The surface this nanobody covers on its target, a YacL family protein from Vibrio, consists of one face of a helix, a neighboring strand and nearby loops. All structures here are models, and every effect on binding is a computed estimate that no experiment has checked.

Target sequence: MEYEFTRNIFLGEYYVRCEMGYEVVARWLQEEIATSSDKIEQINEIISQSKSNPTKTFQYLGQEISVVFEDGEVLIRENCTGQPLELEEDFSIYESESESSCGLVDFESFLASWSEFIR

Starting nanobody: QVQLQESGGGLVQPGGSLRLSCAASGDTISRYSMGWYRQAPGHQRELVAVKNTDDVAAYTESVKGRFTISRDNARKMVYLQMNSLKPEDTAVYYCNALRGGAVSTDDSPWDYWGQGTQVTVSS

A model of the two together, with the target as the first chain:
């Protein structure tokens, strides 16, 4: 996954761009995490938990976009029906532009790059 | 370390309400996702509701619109307001916590569990 971070000096804002097919990842990082060091730390802790329990499913709930961790894979997806999370009997409705997946190592590197950029 | 203690269970008629409380001791709960599970006799333990570290809540389909999870980090309290109770809500209700803001529908990833409180809805 290729990505680019920029800072708008005039607005005091950060912008995230990811390669085609990963737009939801860029939106998640920019809108749900932003510059929150607490959220970044919590995501890193979830990554550690997922490594220790690879067959278990962990989620980080966002207001509009959530992240699912399982089997060394990371799925970033929009919440369906306007709800923050759909539980086990409510599988996400397939939306090809509303979700992306990557490896856990790549996701960890992505988050570390963001943490360095916003420092 | 976090220890969890549920209270507020009891016997109620269909259509009634109960409010479950979960008191935490030890660490602060601000870095934990908090949840409620329930287990009826002969059934697996199931997720009822969760509230993550950012106050985003999620519910199993059968309780949406009837149950509300809330948390008070300053008092280390988590609540489950249960309205419009039905006989199928009869179960032991467990409070649980998972560090780092994660949630799960699996009952095994959760770091800490309470001992449970019985809710009985008599028909």
């Amino acid at each position: 996954m290729e990505y680019e971070f920029t800072r708008n000096i005039f607005l005091g804002e950060y912008y995230v761009r990811c390669e085609m097919g990963y737009e939801v990842v860029a939106r998640w990082l920019q809108e749900e995490i932003a510059t929150s060091s607490d959220k970044i730390e919590q995501i890193n802790e979830i990554i550690s938990q997922s490594k220790s329990n690879p067959t278990k499913t962990f989620q980080y709930l966002g207001q509009e976009i959530s992240v699912v961790f399982e089997d060394g894979e990371v799925l970033i997806r929009e919440n369906c029906t306007g709800q923050p999370l759909e539980l086990e009997e409510d599988f996400s409705i397939y939306e090809s532009e509303s979700e992306s997946s990557c490896g856990l190592v790549d996701f960890e590197s992505f988050l570390a790059s963001w943490s360095e950029f916003i420092r | 370390q976090v220890q969890l203690q549920e209270s507020g269970g009891g016997l109620v008629q269909p259509g009634g309400s109960l409010r479950l409380s979960c008191a935490a001791s030890g660490d602060t709960i601000s870095r934990y996702s908090m949840g409620w599970y329930r287990q009826a006799p002969g059934h697996q333990r199931e997720l009822v509701a969760v509230k993550n570290t950012d106050d985003v809540a999620a519910y199993t389909e059968s309780v949406k619109g009837r149950f509300t999870i809330s948390r008070d980090n300053a008092r280390k309290m988590v609540y489950l307001q249960m309205n419009s109770l039905k006989p199928e809500d009869t179960a032991v209700y467990y409070c649980n916590a998972l560090r780092g803001g994660a949630v799960s529908t699996d009952d095994s990833p959760w770091d800490y569990w309470g001992q449970g409180t019985q809710v009985t809805v008599s028909s």

Numbering runs sequentially along each chain and follows no antibody scheme. Substitutions are always in the binder, and each trial is compared with the current lead, which at first is the starting nanobody.

## Trial 1: position 58

With alanine 58 to lysine in CDR2, predicted affinity goes sharply down. The alanine rests against target Leu85, while the variant has no reliable docking position. A long, charged side chain probably suits this nonpolar spot poorly.

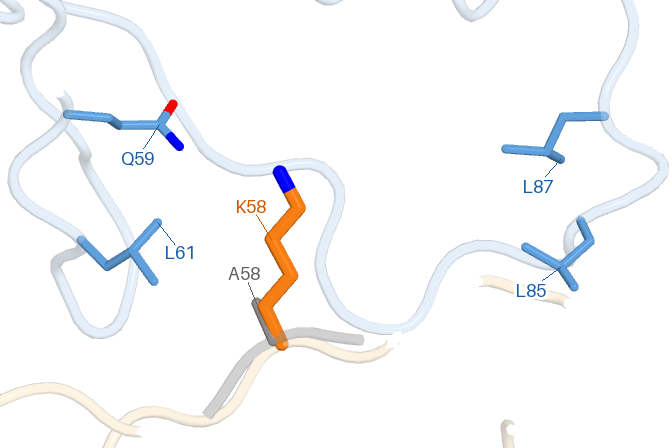
Alanine 58 to lysine near target Leu61, Leu85 and Leu87, with the old side chain gray, the new one orange and target residues blue. Dashes in these pictures mark polar contacts in a single prediction; the text follows the consensus of the predictions, so the two can differ.

## Trial 2: positions 59 and 106

Upon changing tyrosine 59 to alanine in CDR2 and aspartate 106 to glutamate in CDR3, the complex is predicted to form less readily. Tyr59 has no consistent target contact, but Asp106 hydrogen-bonds to the backbone of target Thr57. The variant's placement is uncertain, and either the lost ring or the longer acid could be responsible.

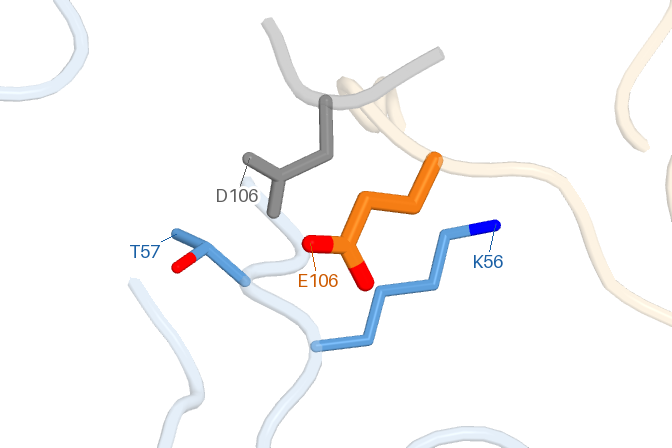
Aspartate 106 to glutamate near target Lys56 and Thr57.

## Trial 3: position 104

The likely effect of serine 104 to asparagine in CDR3 is much weaker predicted binding. The serine also hydrogen-bonds to the target's Thr57 backbone. The variant does not dock convincingly, perhaps because a larger amide cannot fit where the short hydroxyl does.

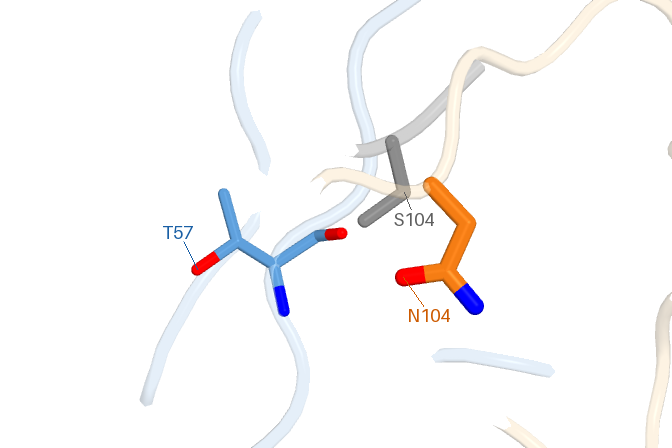
Serine 104 to asparagine near target Thr57.

## Trial 4: position 56

Valine 56 to threonine in CDR2 sends predicted affinity far down. The valine lies against target Leu61, Gly62 and Gln63, and the variant finds no dependable pose. Threonine has nearly the same shape but replaces a methyl with a hydroxyl, which suggests this contact needs to be nonpolar.

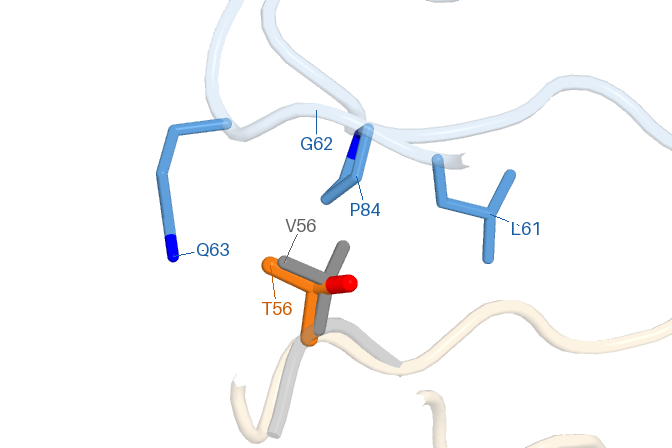
Valine 56 to threonine, overlaid on the earlier pose, near target Leu61, Gly62 and Gln63.

## Trial 5: positions 31 and 100

Upon changing arginine 31 to glutamate in CDR1 and glycine 100 to threonine in CDR3, the modeled complex forms far less readily. Arg31 makes a salt bridge with target Glu41, and Gly100 grazes the same helix. No trustworthy pose emerges. Charge repulsion and crowding are both plausible, but this pair cannot separate them.

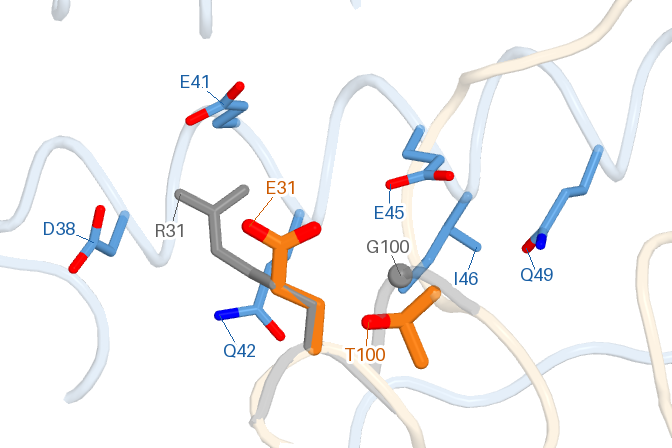
Arginine 31 to glutamate and glycine 100 to threonine, overlaid on the earlier pose, near target Glu41, Gln42 and Glu45.

## Trial 6: position 98

The expected effect of leucine 98 to serine in CDR3 is that binding gets much weaker. The leucine sits against target Phe58, and without it the binder's position is unresolved. Serine is probably too small and polar to cover that ring.

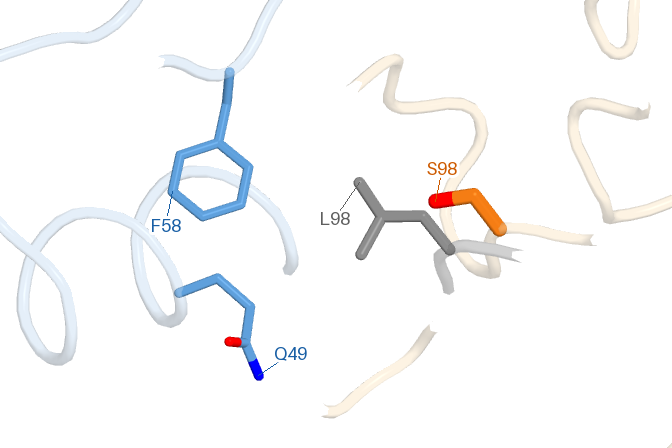
Leucine 98 to serine near target Gln49 and Phe58.

## Trial 7: positions 59 and 101

With tyrosine 59 to phenylalanine in CDR2 and glycine 101 to alanine in CDR3, predicted affinity goes up, and this becomes the current lead. Ala101 settles against target Gln42 and Tyr60, which the glycine only brushes. Phe59 lightly touches target Leu85 and Glu86, where the tyrosine has no lasting contact. The added methyl may fill a small gap, though neither substitution can be credited alone.

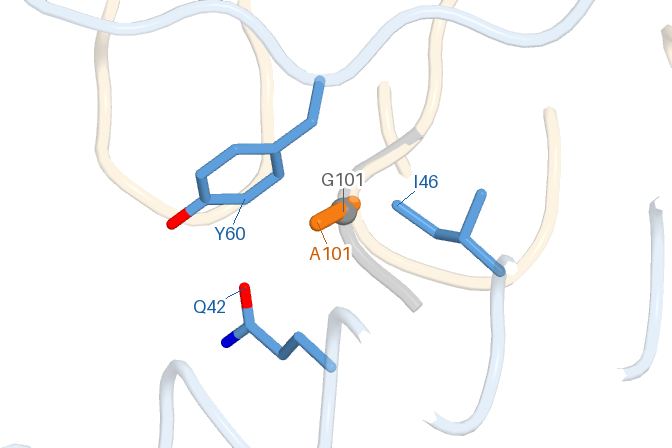
Glycine 101 to alanine near target Gln42, Ile46 and Tyr60.

## Trial 8: position 109

Upon changing proline 109 to methionine in CDR3, the complex is predicted to form more readily, so the substitution joins the lead. Methionine keeps the proline's contacts with target Lys56 and Phe58 and also reaches Asn53, probably helped by its length and flexibility. Elsewhere, binder Phe59 gains a backbone hydrogen bond with target Leu85.

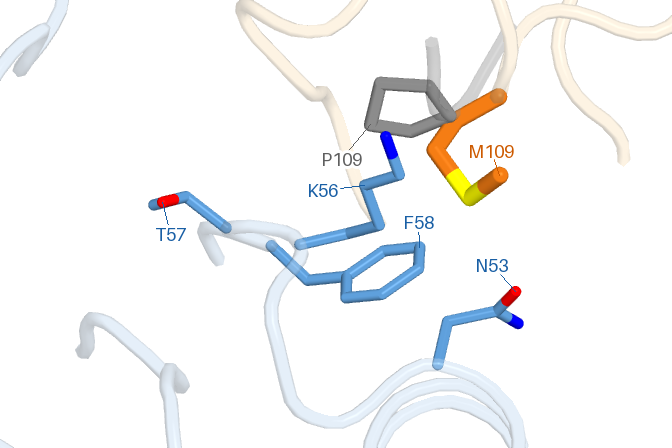
Proline 109 to methionine near target Asn53, Lys56 and Phe58.

## Trial 9: positions 54 and 58

The likely effect of aspartate 54 to glycine with alanine 58 to threonine, both in CDR2, is far weaker predicted binding. Glycine gives up the aspartate's hydrogen bond to target Tyr60. Thr58 touches target Leu61 in place of Leu85 and Leu87, and the backbone bond from Phe59 to that target loop disappears. Either loss could matter.

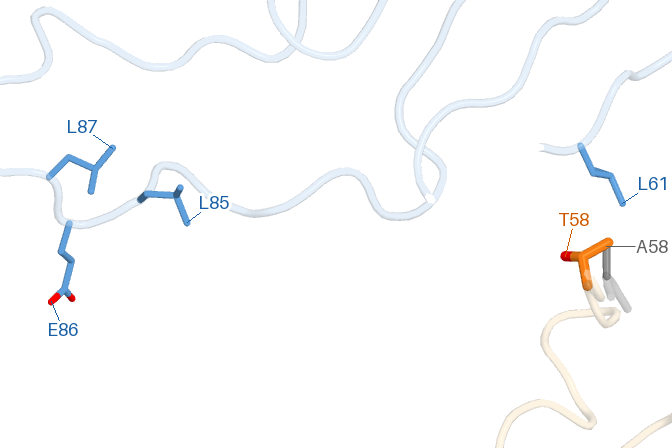
Alanine 58 to threonine near target Leu61, Leu85 and Leu87.

## Trial 10: position 106

Aspartate 106 to lysine in CDR3 brings predicted affinity down. In the current lead, the aspartate forms a salt bridge with target Lys56. The new lysine only skims target Thr57 and Glu70, and the binder shifts, losing contacts with target Leu85 and Leu87. Replacing an attraction with like charges is a plausible cause.

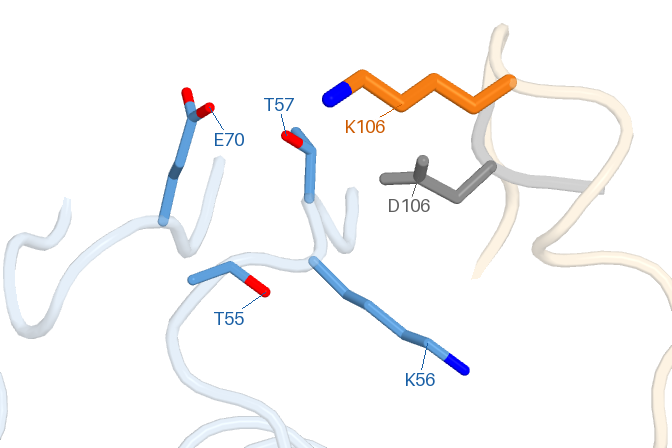
Aspartate 106 to lysine near target Lys56, Thr57 and Glu70.

## Trial 11: position 103

Upon changing valine 103 to glutamate in CDR3, the modeled complex forms much less readily. Glutamate keeps the valine's backbone pairing with target Gln59 and its packing against Gln59 and Leu61, and even adds a hydrogen bond to Gln59. These contacts don't explain the drop, but partly burying a charge beside a leucine may cost more than that bond returns.

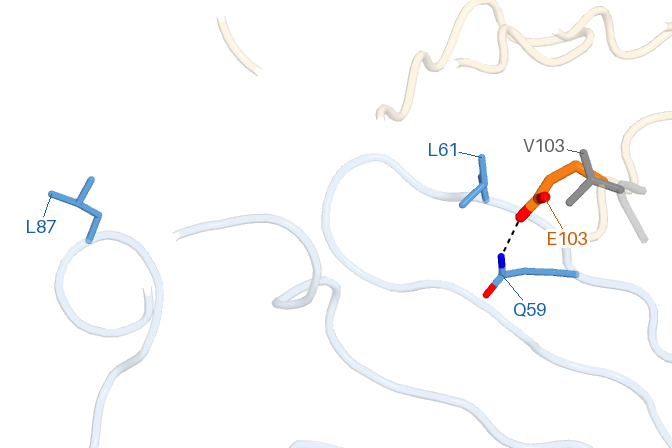
Valine 103 to glutamate near target Gln59, Leu61 and Leu87.

## Trial 12: position 52

The expected effect of asparagine 52 to leucine in CDR2 is that binding gets far weaker. The asparagine hydrogen-bonds to the backbone of target Leu61, and the variant cannot be placed with confidence. Leucine is similar in size, but its side chain offers no partner for that backbone group, which may explain the loss.

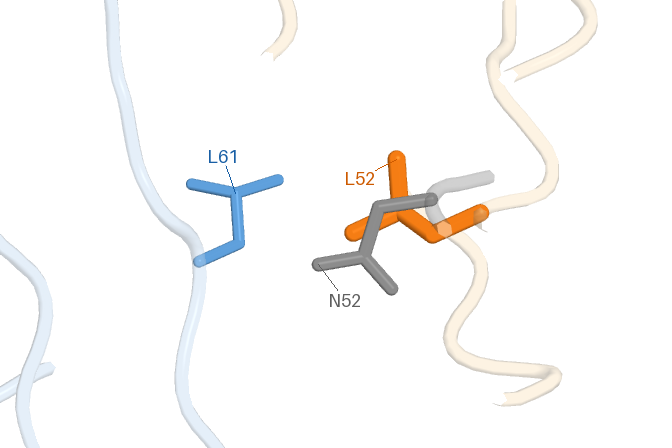
Asparagine 52 to leucine near target Leu61.

## Trial 13: position 101

With alanine 101 to leucine in CDR3, predicted affinity goes down. Leucine meets the same target residues, Gln42 and Tyr60, but their hydrogen bonds with binder Thr53 and Asp54 are lost. Asp54 turns to target Lys39 and Gln63 instead. The extra bulk seems to disturb its neighbors.

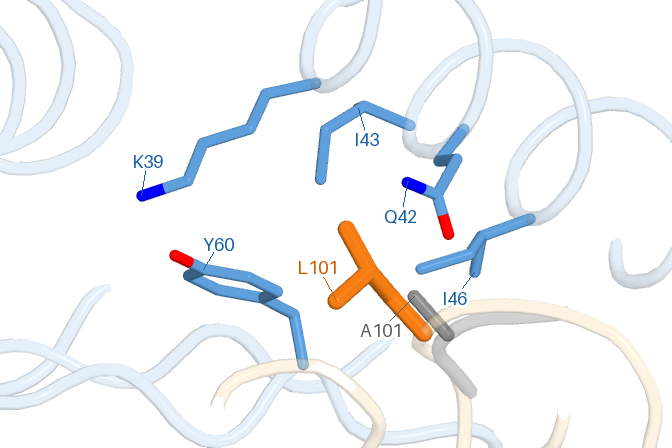
Alanine 101 to leucine near target Gln42, Ile46 and Tyr60.

## Trial 14: position 100

Upon changing glycine 100 to tyrosine in CDR3, the complex is predicted to form less readily. The ring presses against target Gln42 and Glu45, which glycine hardly reaches, but binder Ala102 loses contact with target Phe58. A side chain here may nudge CDR3 out of its seat.

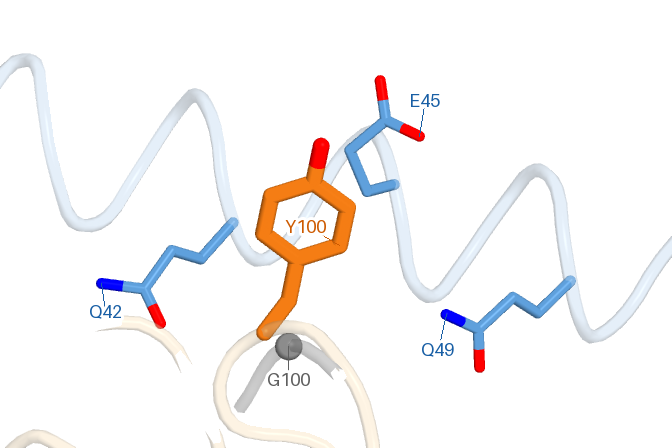
Glycine 100 to tyrosine near target Gln42, Glu45 and Gln49.

## Trial 15: position 58

The likely effect of alanine 58 to isoleucine in CDR2 is much weaker predicted binding. Like threonine earlier, isoleucine trades target Leu85 and Leu87 for Leu61, and Phe59 loses its backbone bond to Leu85. Since charged, polar and nonpolar replacements all fare badly, size is the probable common problem.

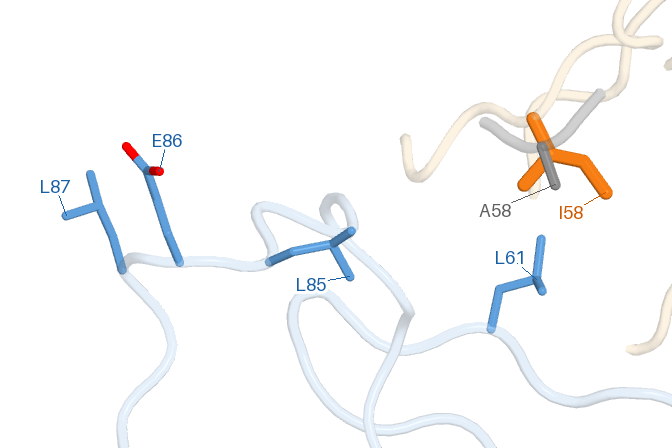
Alanine 58 to isoleucine near target Leu61, Leu85 and Leu87.

## Trial 16: position 109

Methionine 109 to tryptophan in CDR3 sends predicted affinity steeply down. Tryptophan retains the contacts with target Asn53, Lys56 and Phe58 and adds Gln49, so the contacts alone don't account for the result. A broad, rigid ring may fit less comfortably than a flexible chain.

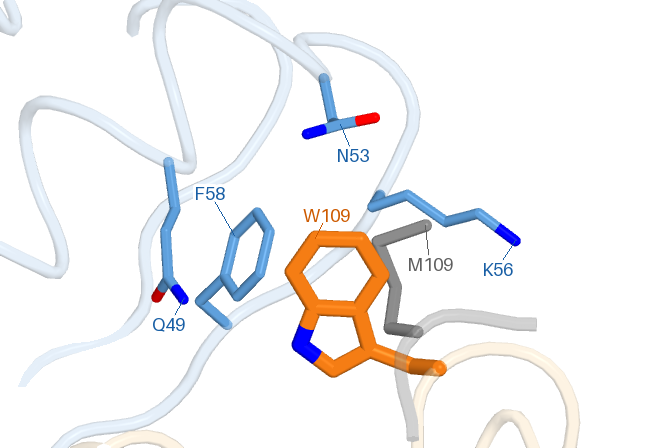
Methionine 109 to tryptophan near target Gln49, Asn53, Lys56 and Phe58.

## Trial 17: position 108

Upon changing serine 108 to aspartate in CDR3, the modeled complex forms more readily, and this variant becomes the current lead. The serine by now only grazes target Lys56, whereas the aspartate forms a salt bridge with it. Binder Asp106 loses its own bridge to that lysine, so position 108 may simply present the charge better.

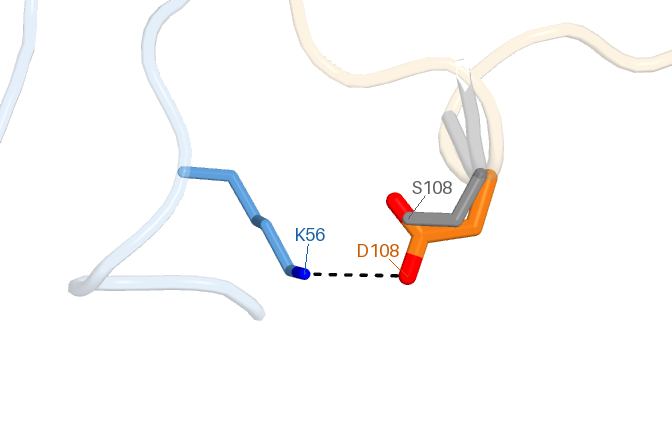
Serine 108 to aspartate near target Lys56.

## Trial 18: position 50

The expected effect of valine 50 to leucine in CDR2 is that binding gets far weaker. Both side chains touch target Leu87, but with leucine, Phe59 loses its backbone bond to that residue. Framework Glu61 and Lys64 also lose packing against target Glu86 and Pro84, respectively. The longer side chain probably holds this target loop away.

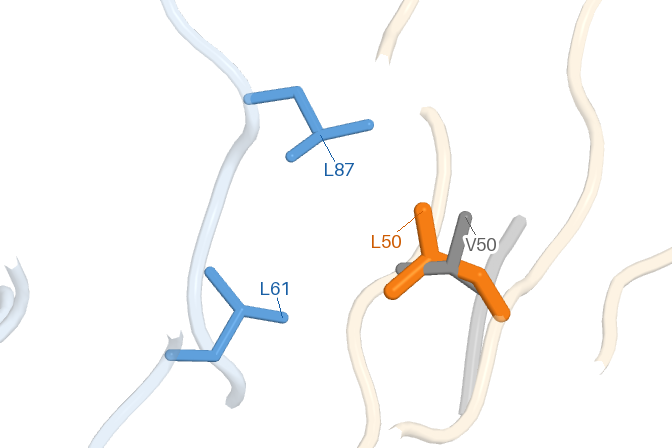
Valine 50 to leucine near target Leu61 and Leu87.

## What this target wants

The best design comes from trial 17 and is predicted to bind far better than the start, with a confidently modeled interface. It carries tyrosine 59 to phenylalanine, glycine 101 to alanine, serine 108 to aspartate and proline 109 to methionine.

Final nanobody: QVQLQESGGGLVQPGGSLRLSCAASGDTISRYSMGWYRQAPGHQRELVAVKNTDDVAAFTESVKGRFTISRDNARKMVYLQMNSLKPEDTAVYYCNALRGAAVSTDDDMWDYWGQGTQVTVSS

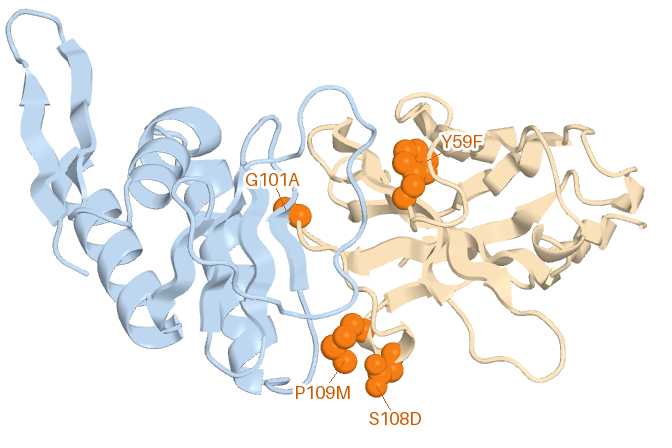
The whole final complex, with the target pale blue, the binder pale orange and side chains that differ from the start as orange spheres.

Along the target strand, the predictions favor nonpolar binder side chains: Val56 and Val103 against target Leu61, and Leu98 and a flexible Met109 near target Phe58. They also favor short polar groups at binder Asn52 and Ser104, which bond to the target backbone, and acids at 106 and 108 beside target Lys56.

Facing the helix, small residues do best, namely binder Gly100 and Ala101. Facing target Leu85 and Leu87, the models prefer compact Val50 and Ala58, which appear to let the Phe59 backbone pair with that loop. Binder Arg31, now bridging to target Asp38, and Asp54, bonded to target Tyr60, look worth keeping, though neither is tested alone.

The predictions argue against extra bulk at binder positions 50, 58, 100 and 101, tryptophan at 109, a positive charge at 106, and polar or charged replacements at 56, 98 and 103. An added contact is not enough when it disturbs neighboring ones or brings the wrong chemistry.